The starting design is an 89-residue, three-helix minibinder set against an acyl carrier protein from Bacteroidota.

Target: MEHIVIEQKVKEVLISVLNLNKTVDELSNDQALFGNDENPGLFDDSLAVLEVTSVLMAEFELEASDFGEESFKTVGTLAQRIYDVLHLAVV

Starting binder: STLKELVRELEAAYDAGDEDTASEAFRQVARTLEERKRPPLGIFSASRLRIIRDDLRRIRDRYAGLDPEAREIFSDVIQAAEDLIRAKQ

A model of the two together, with the target as the first chain:
């Protein structure tokens, strides 16, 4: 699966699950998911974290062991992690 | 409906005093939590799991009187998080 398709699917899940008032084109790969006091991320609600993760695991047929907490730094890191897992599984 | 939307509906109904709507919303949140949210808990560090557990405790405790079965489902997920925290620290 191409990296751009994974990026688009990740953004679609984020928009849908988090009920964002944005389109895919308006959501940057640099957008923080886990944030901090100075740079709040989209994951400001613990239930949202669980739901996005659960939906992505189902969408891409992944397991919890395919992710680390560091995967959820930004939209881009999450898409890259999914790409890497799917790419390695093919090999 | 997303979990975020369900929790919003729960809060609005509860604040309005619409107990029947709030009880149904709380049940829906609990069912969604049970069916979809245990598998991802293993991803997170003990530090992040403590945050998740505390947030789940706050929801359970605020709405505990609405539905005993939903309260118990929250307690079961909270216990799963606590078991993982213990295993990871």
């Amino acid at each position: 699966m191409e990296h751009i398709v994974i990026e688009q699917k990740v953004k679609e899940v984020l928009i849908s699950v988090l009920n964002l008032n944005k389109t895919v084109d308006e959501l940057s790969n640099d957008q923080a998911l886990f944030g901090n006091d100075e740079n709040p991320g989209l994951f400001d609600d613990s239930l949202a974290v669980l739901e996005v993760t659960s939906v992505l695991m189902a969408e891409f047929e992944l397991e919890a062991s395919d992710f680390g907490e560091e995967s959820f730094k930004t939209v881009g890191t999450l898409a890259q992690r999914i790409y890497d897992v799917l790419h390695l599984a093919v090999v | 409906s997303t979990l975020k939307e369900l929790v919003r509906e729960l809060e609005a109904a509860y604040d309005a005093g619409d107990e029947d709507t709030a009880s149904e919303a709380f049940r829906q949140v609990a069912r969604t939590l049970e069916e979809r949210k245990r598998p991802p808990l293993g991803i997170f560090s003990a530090s992040r799991l403590r945050i998740i557990r505390d947030d789940l405790r706050r929801i359970r405790d605020r709405y505990a009187g609405l539905d005993p079965e939903a309260r118990e489902i929250f307690s079961d997920v909270i216990q799963a998080a606590e078991d993982l925290i213990r295993a990871k620290q």

All structures and outcomes here are computed, and none has been tested experimentally. Binder helix 1 lies against target V17, L18, L47 and E51, while helix 3 covers target S46, L47 and L50. Between these helices, binder I43 and F44 meet a largely hydrophobic patch around target F34, V49, F67 and F72. Each mutant is compared with its parent, the best design so far, and only improvements carry forward.

## Mutant 1: I51L

Honestly, the I51L mutant looks like a wash in the prediction. Either side chain on helix 3 only grazes target S46, so there is probably little to gain or lose.

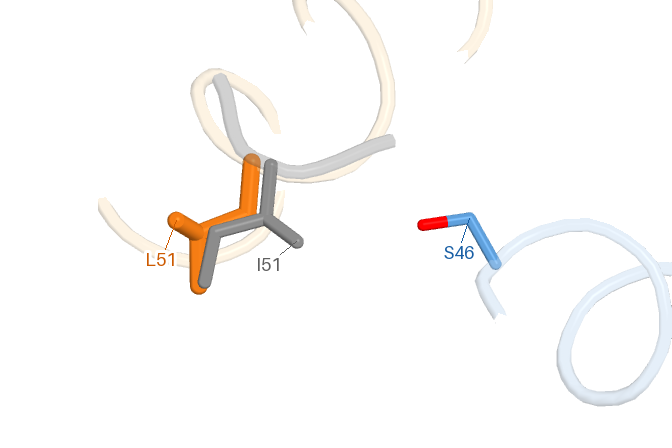
I51L beside target S46, with the old side chain gray, the new one orange and target residues blue. Only one of the repeated predictions is pictured each time, with dashes for its possible hydrogen bonds; the discussion ignores those that don't recur across predictions.

## Mutant 2: F44I

With F44I, predicted binding comes out far weaker than for the parent. The loop phenylalanine rests against target F34, V49 and F72, and the mutant cannot be placed reliably. A smaller, branched side chain presumably cannot fill the ring's place.

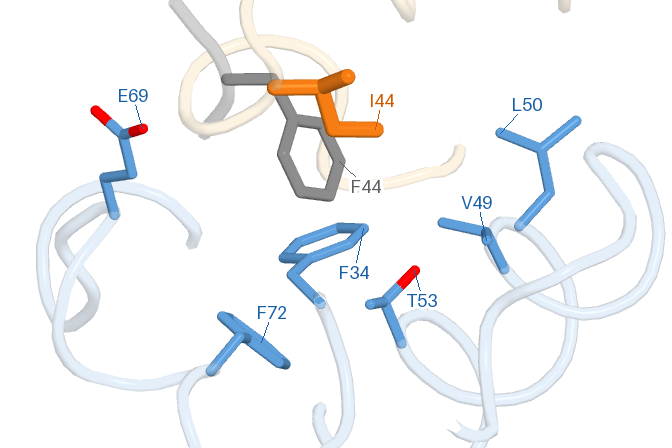
F44I among target F34, V49 and F72.

## Mutant 3: R48M

According to the structural model, R48M decreases binding. On helix 3, arginine touches target F34 and E69, whereas methionine keeps only F34. The positive tip likely suits that acidic neighbor.

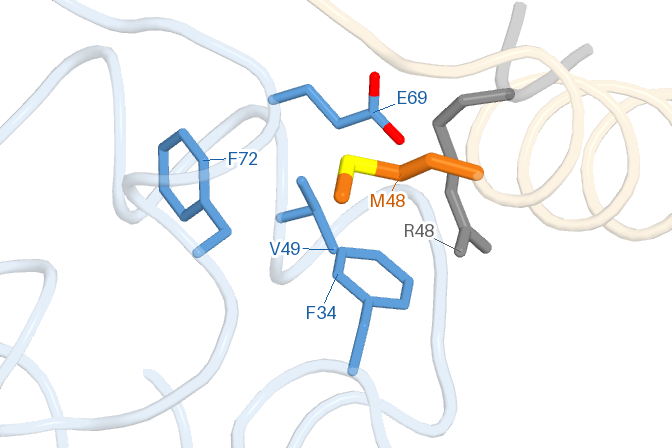
R48M with target F34 and E69.

## Mutant 4: I43Y+D55N

The prediction places I43Y+D55N far below the parent. Binder I43, on helix 2, nestles against target A64, F67, G68 and F72, while binder D55, on helix 3, hydrogen-bonds to target S46. The mutant has no dependable bound structure. Tyrosine may be too bulky, but either substitution could be responsible.

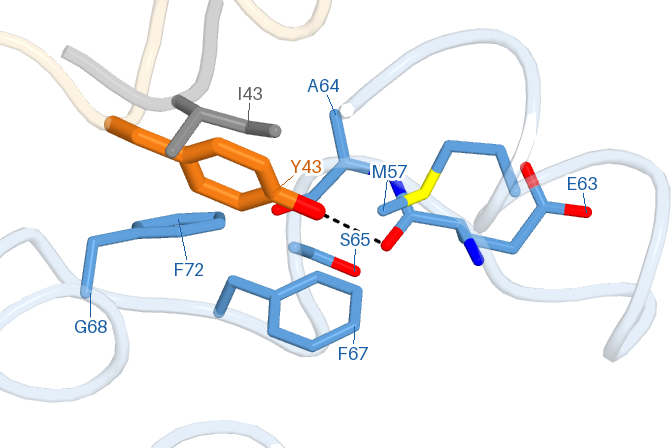
I43Y among target A64, F67, G68 and F72.

## Mutant 5: I52L

The I52L mutant looks about even with the parent in the model. On helix 3, leucine keeps target S46 but lets go of target L50. New contacts from binder S1 to target V17 and E51 may compensate.

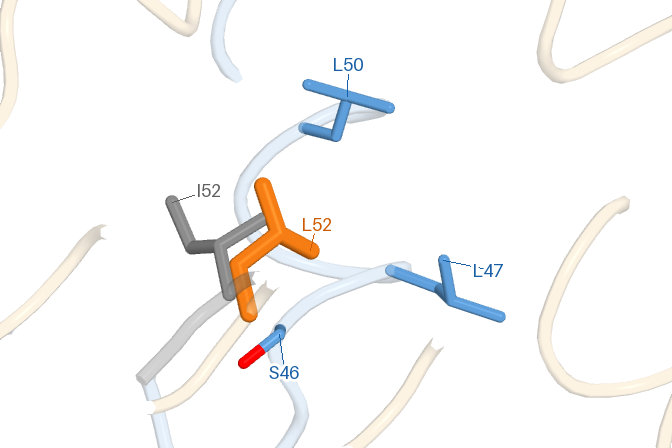
I52L with target S46, L47 and L50.

## Mutant 6: R36S+R48V

With R36S+R48V, computed binding comes out weaker. Binder position 36, on helix 2, loses its backbone hydrogen bond to target S54, and valine retains target F34 but not E69. That echoes R48M, though the serine may also contribute.

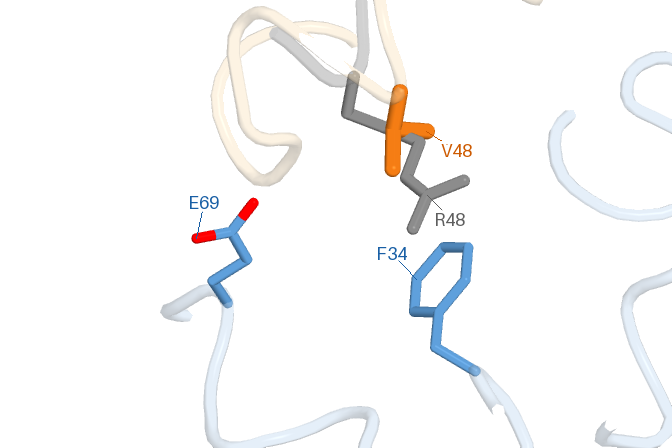
R48V with target F34 and E69.

## Mutant 7: I51K+I52Y

The model has I51K+I52Y decreasing binding. Lysine only brushes target S46, and tyrosine keeps isoleucine's contacts with target S46 and L50. Binder L3, P40 and L41 each lose some packing, perhaps because the larger ring shifts the fit, but the substitutions cannot be separated.

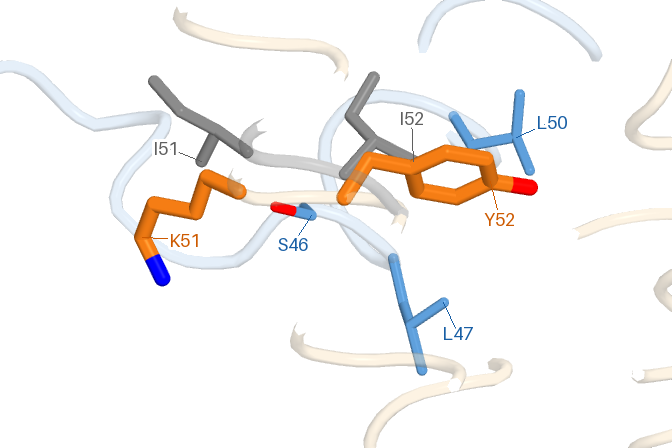
I51K+I52Y near target S46, L47 and L50.

## Mutant 8: R36E+I59R

The prediction puts R36E+I59R level with the parent. Glutamate hydrogen-bonds to target S54, and the new helix 3 arginine keeps target L47 while forming a salt bridge to target D45. Binder D55 now sits near that same acid, and repulsion may offset the gain.

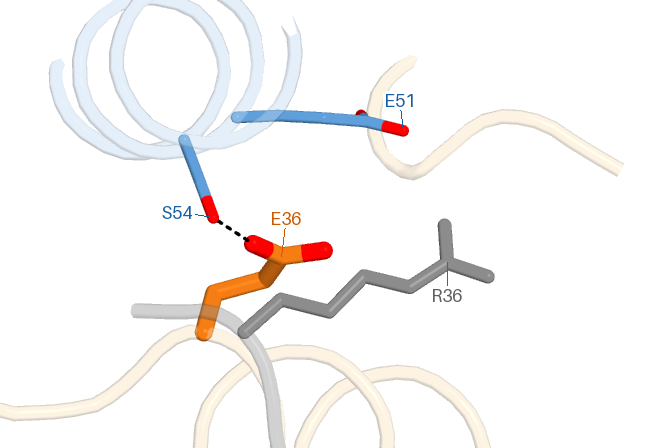
R36E with target E51 and S54.

## Mutant 9: I51M

Honestly, I51M looks like another wash in the model. Methionine skims target S46 just as isoleucine and leucine do, suggesting a peripheral position.

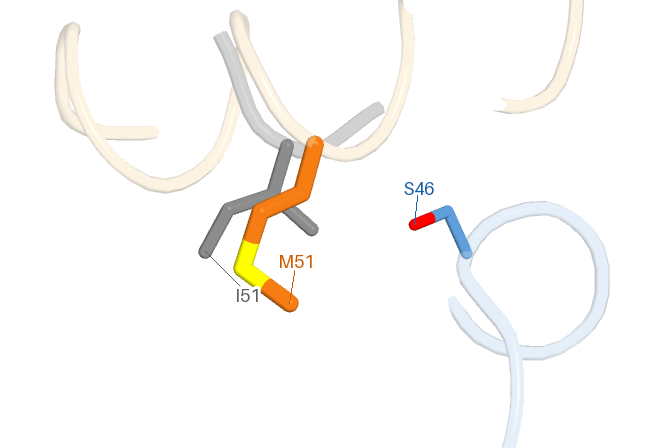
I51M beside target S46.

## Mutant 10: V7L+I43K

With V7L+I43K, predicted binding comes out weaker. On helix 1, leucine hardly reaches target L47, much like valine. Lysine keeps target F67 and adds S65, but gives up target A64, G68 and F72. A charge on this hydrophobic patch seems the likelier cause, though it is not tested alone.

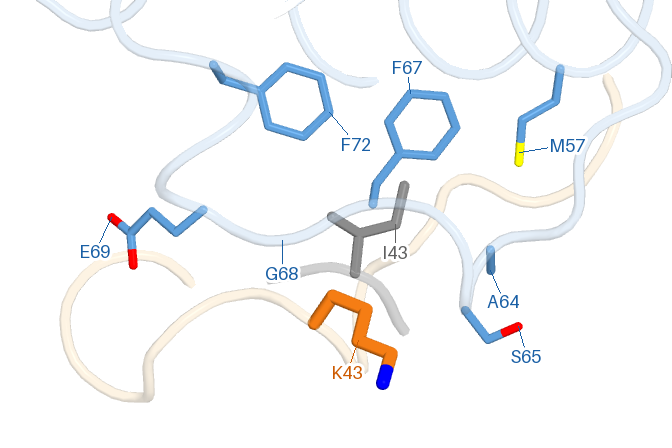
I43K among target A64, S65, F67 and F72.

## Mutant 11: V7K

According to the structural model, V7K greatly increases binding. Where valine only grazes target L47, lysine lies against it and forms a salt bridge with target D45. Its hydrocarbon stem and charged tip appear well matched to that pair. Binder R36 also gains a salt bridge to target E51, and binder I43 a backbone hydrogen bond to target E69, so the benefit may be distributed. This becomes the parent.

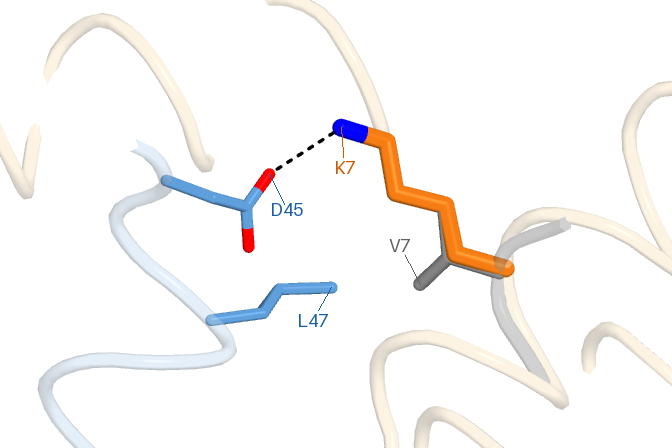
V7K with target D45 and L47.

## Mutant 12: I52Q

The calculation places I52Q below the new parent. Glutamine keeps target S46 and loses target L50. Leucine loses that contact too without a net penalty, so the cost may lie in putting a polar amide beside a hydrophobic surface.

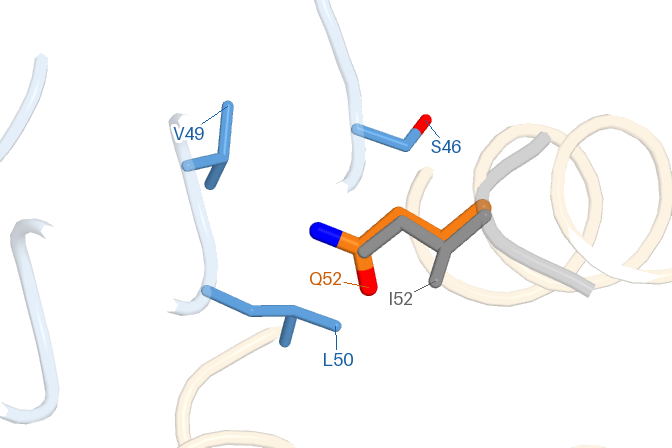
I52Q with target S46, V49 and L50.

## Mutant 13: S45K

The S45K mutant looks like a draw in the prediction. This loop residue trades its side-chain hydrogen bond to target E69 for packing against it. Its backbone hydrogen bond survives and may be the more important link.

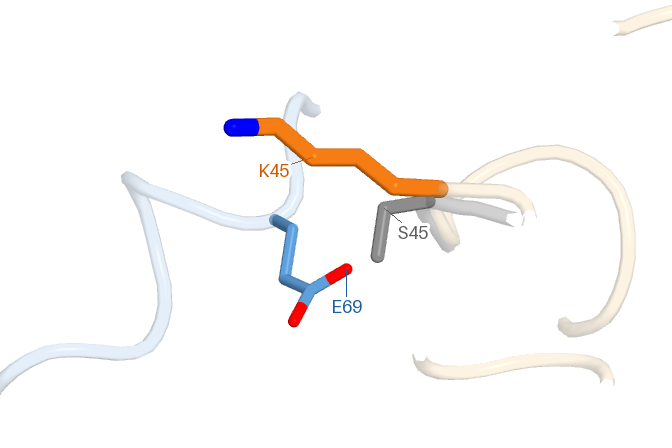
S45K beside target E69.

## Mutant 14: L3N

With L3N, modelled binding comes out weaker. On helix 1, asparagine adds a hydrogen bond to target E51, but both it and binder K7 lose target L47. The polar contact apparently does not repay the lost hydrophobic packing.

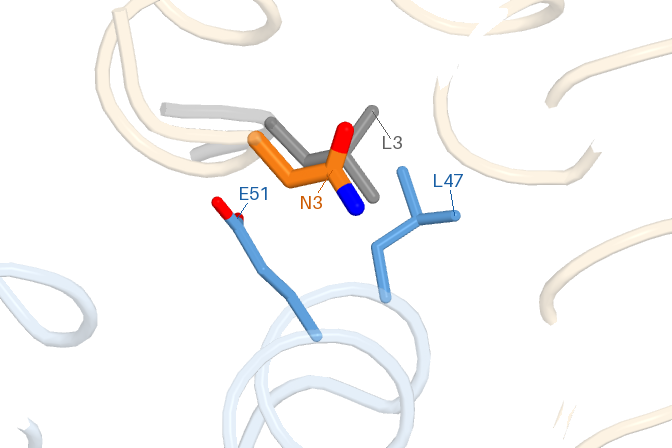
L3N with target L47 and E51.

## Mutant 15: K37G

In the model, K37G increases binding. The parent's helix 2 lysine has no persistent target contact, and glycine only brushes target L50. Binder L41 regains target L50 and binder I43 regains target G68, so removing the side chain may let the helix settle. The gain comes despite lost salt bridges from binder K7 and R48. K37G carries forward with V7K.

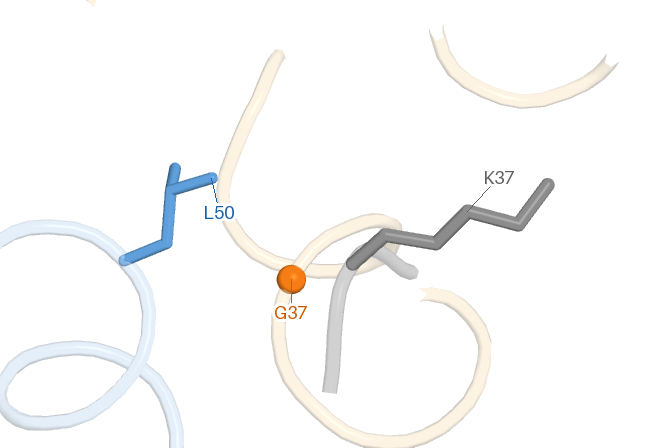
K37G beside target L50.

## Mutant 16: K7V+D55M

The prediction ranks K7V+D55M below the parent. Valine still touches target L47, while methionine gives up the hydrogen bond to target S46 and lies against target S46 and L47. Either substitution could matter, but this parent already lacks the lysine's salt bridge, so that contact cannot explain the drop.

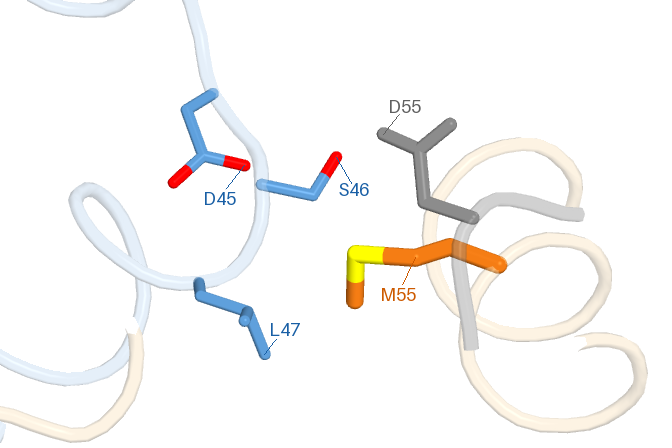
D55M with target D45, S46 and L47.

## Mutant 17: R36L+D55S

Honestly, R36L+D55S looks like a step backward in the model. Leucine rests on target L50, E51 and S54 but forfeits arginine's salt bridge and backbone hydrogen bond. Serine loses aspartate's hydrogen bond to target S46. Together, the polar losses seem to outweigh the added packing.

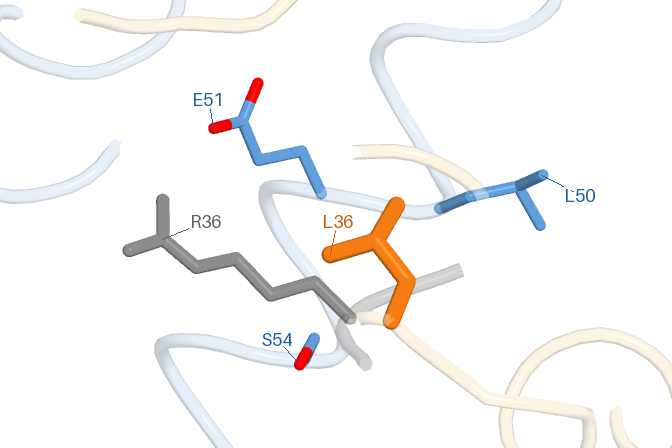
R36L with target L50, E51 and S54.

## Mutant 18: V29I+G42L

With V29I+G42L, predicted binding comes out stronger. Neither helix 2 position has a steady contact in the parent, but isoleucine now reaches target L47 and leucine meets target A64. Binder L33 also touches target L47, and the bridge from binder K7 to target D45 returns. Broader hydrophobic coverage plausibly helps, though neither substitution can be credited alone. Both are kept.

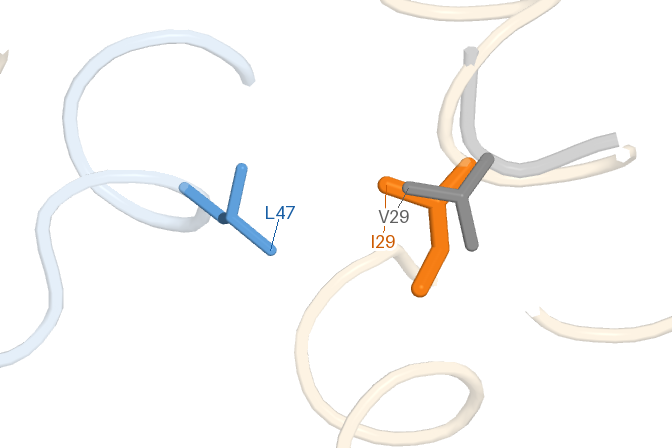
V29I beside target L47.

## What the target wants

The best design overall is V7K+V29I+K37G+G42L, predicted to bind far better than the start, with a confidently modelled interface.

Final binder: STLKELKRELEAAYDAGDEDTASEAFRQIARTLEERGRPPLLIFSASRLRIIRDDLRRIRDRYAGLDPEAREIFSDVIQAAEDLIRAKQ

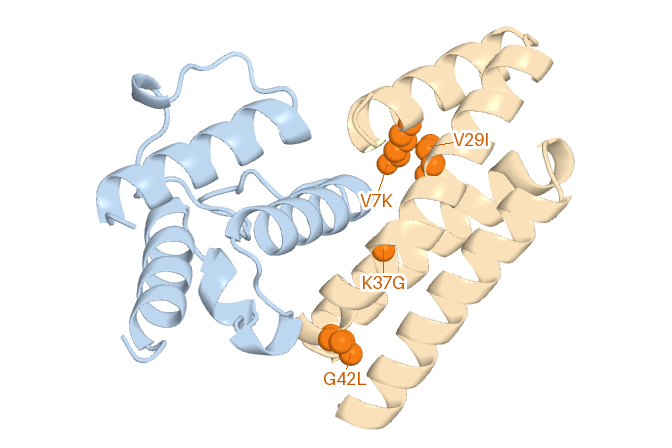
The final complex, with the target pale blue, the binder pale orange and side chains that differ from the start as orange spheres.

The predictions favor covering two hydrophobic areas. Around target F34, V49, A64, F67 and F72, they favor the binder's aromatic F44 and aliphatic I43, with L42 alongside. Around target L47 and L50, they favor aliphatic side chains at binder positions 3 and 52, supported by I29 and L33, with glycine rather than lysine at binder position 37.

At the edges, the preferred design pairs long, positive side chains with acids: binder K7 with target D45, binder R36 with target E51, and binder R48 with target E69. It also keeps the hydrogen bond from binder D55 to target S46, although that aspartate is never changed alone. Binder positions 45 and 51 tolerate the single substitutions tried.

The predictions argue against removing the binder's ring at 44 or charge at 48, against polar amides at 3 or 52 and, less certainly, against lysine or tyrosine at 43.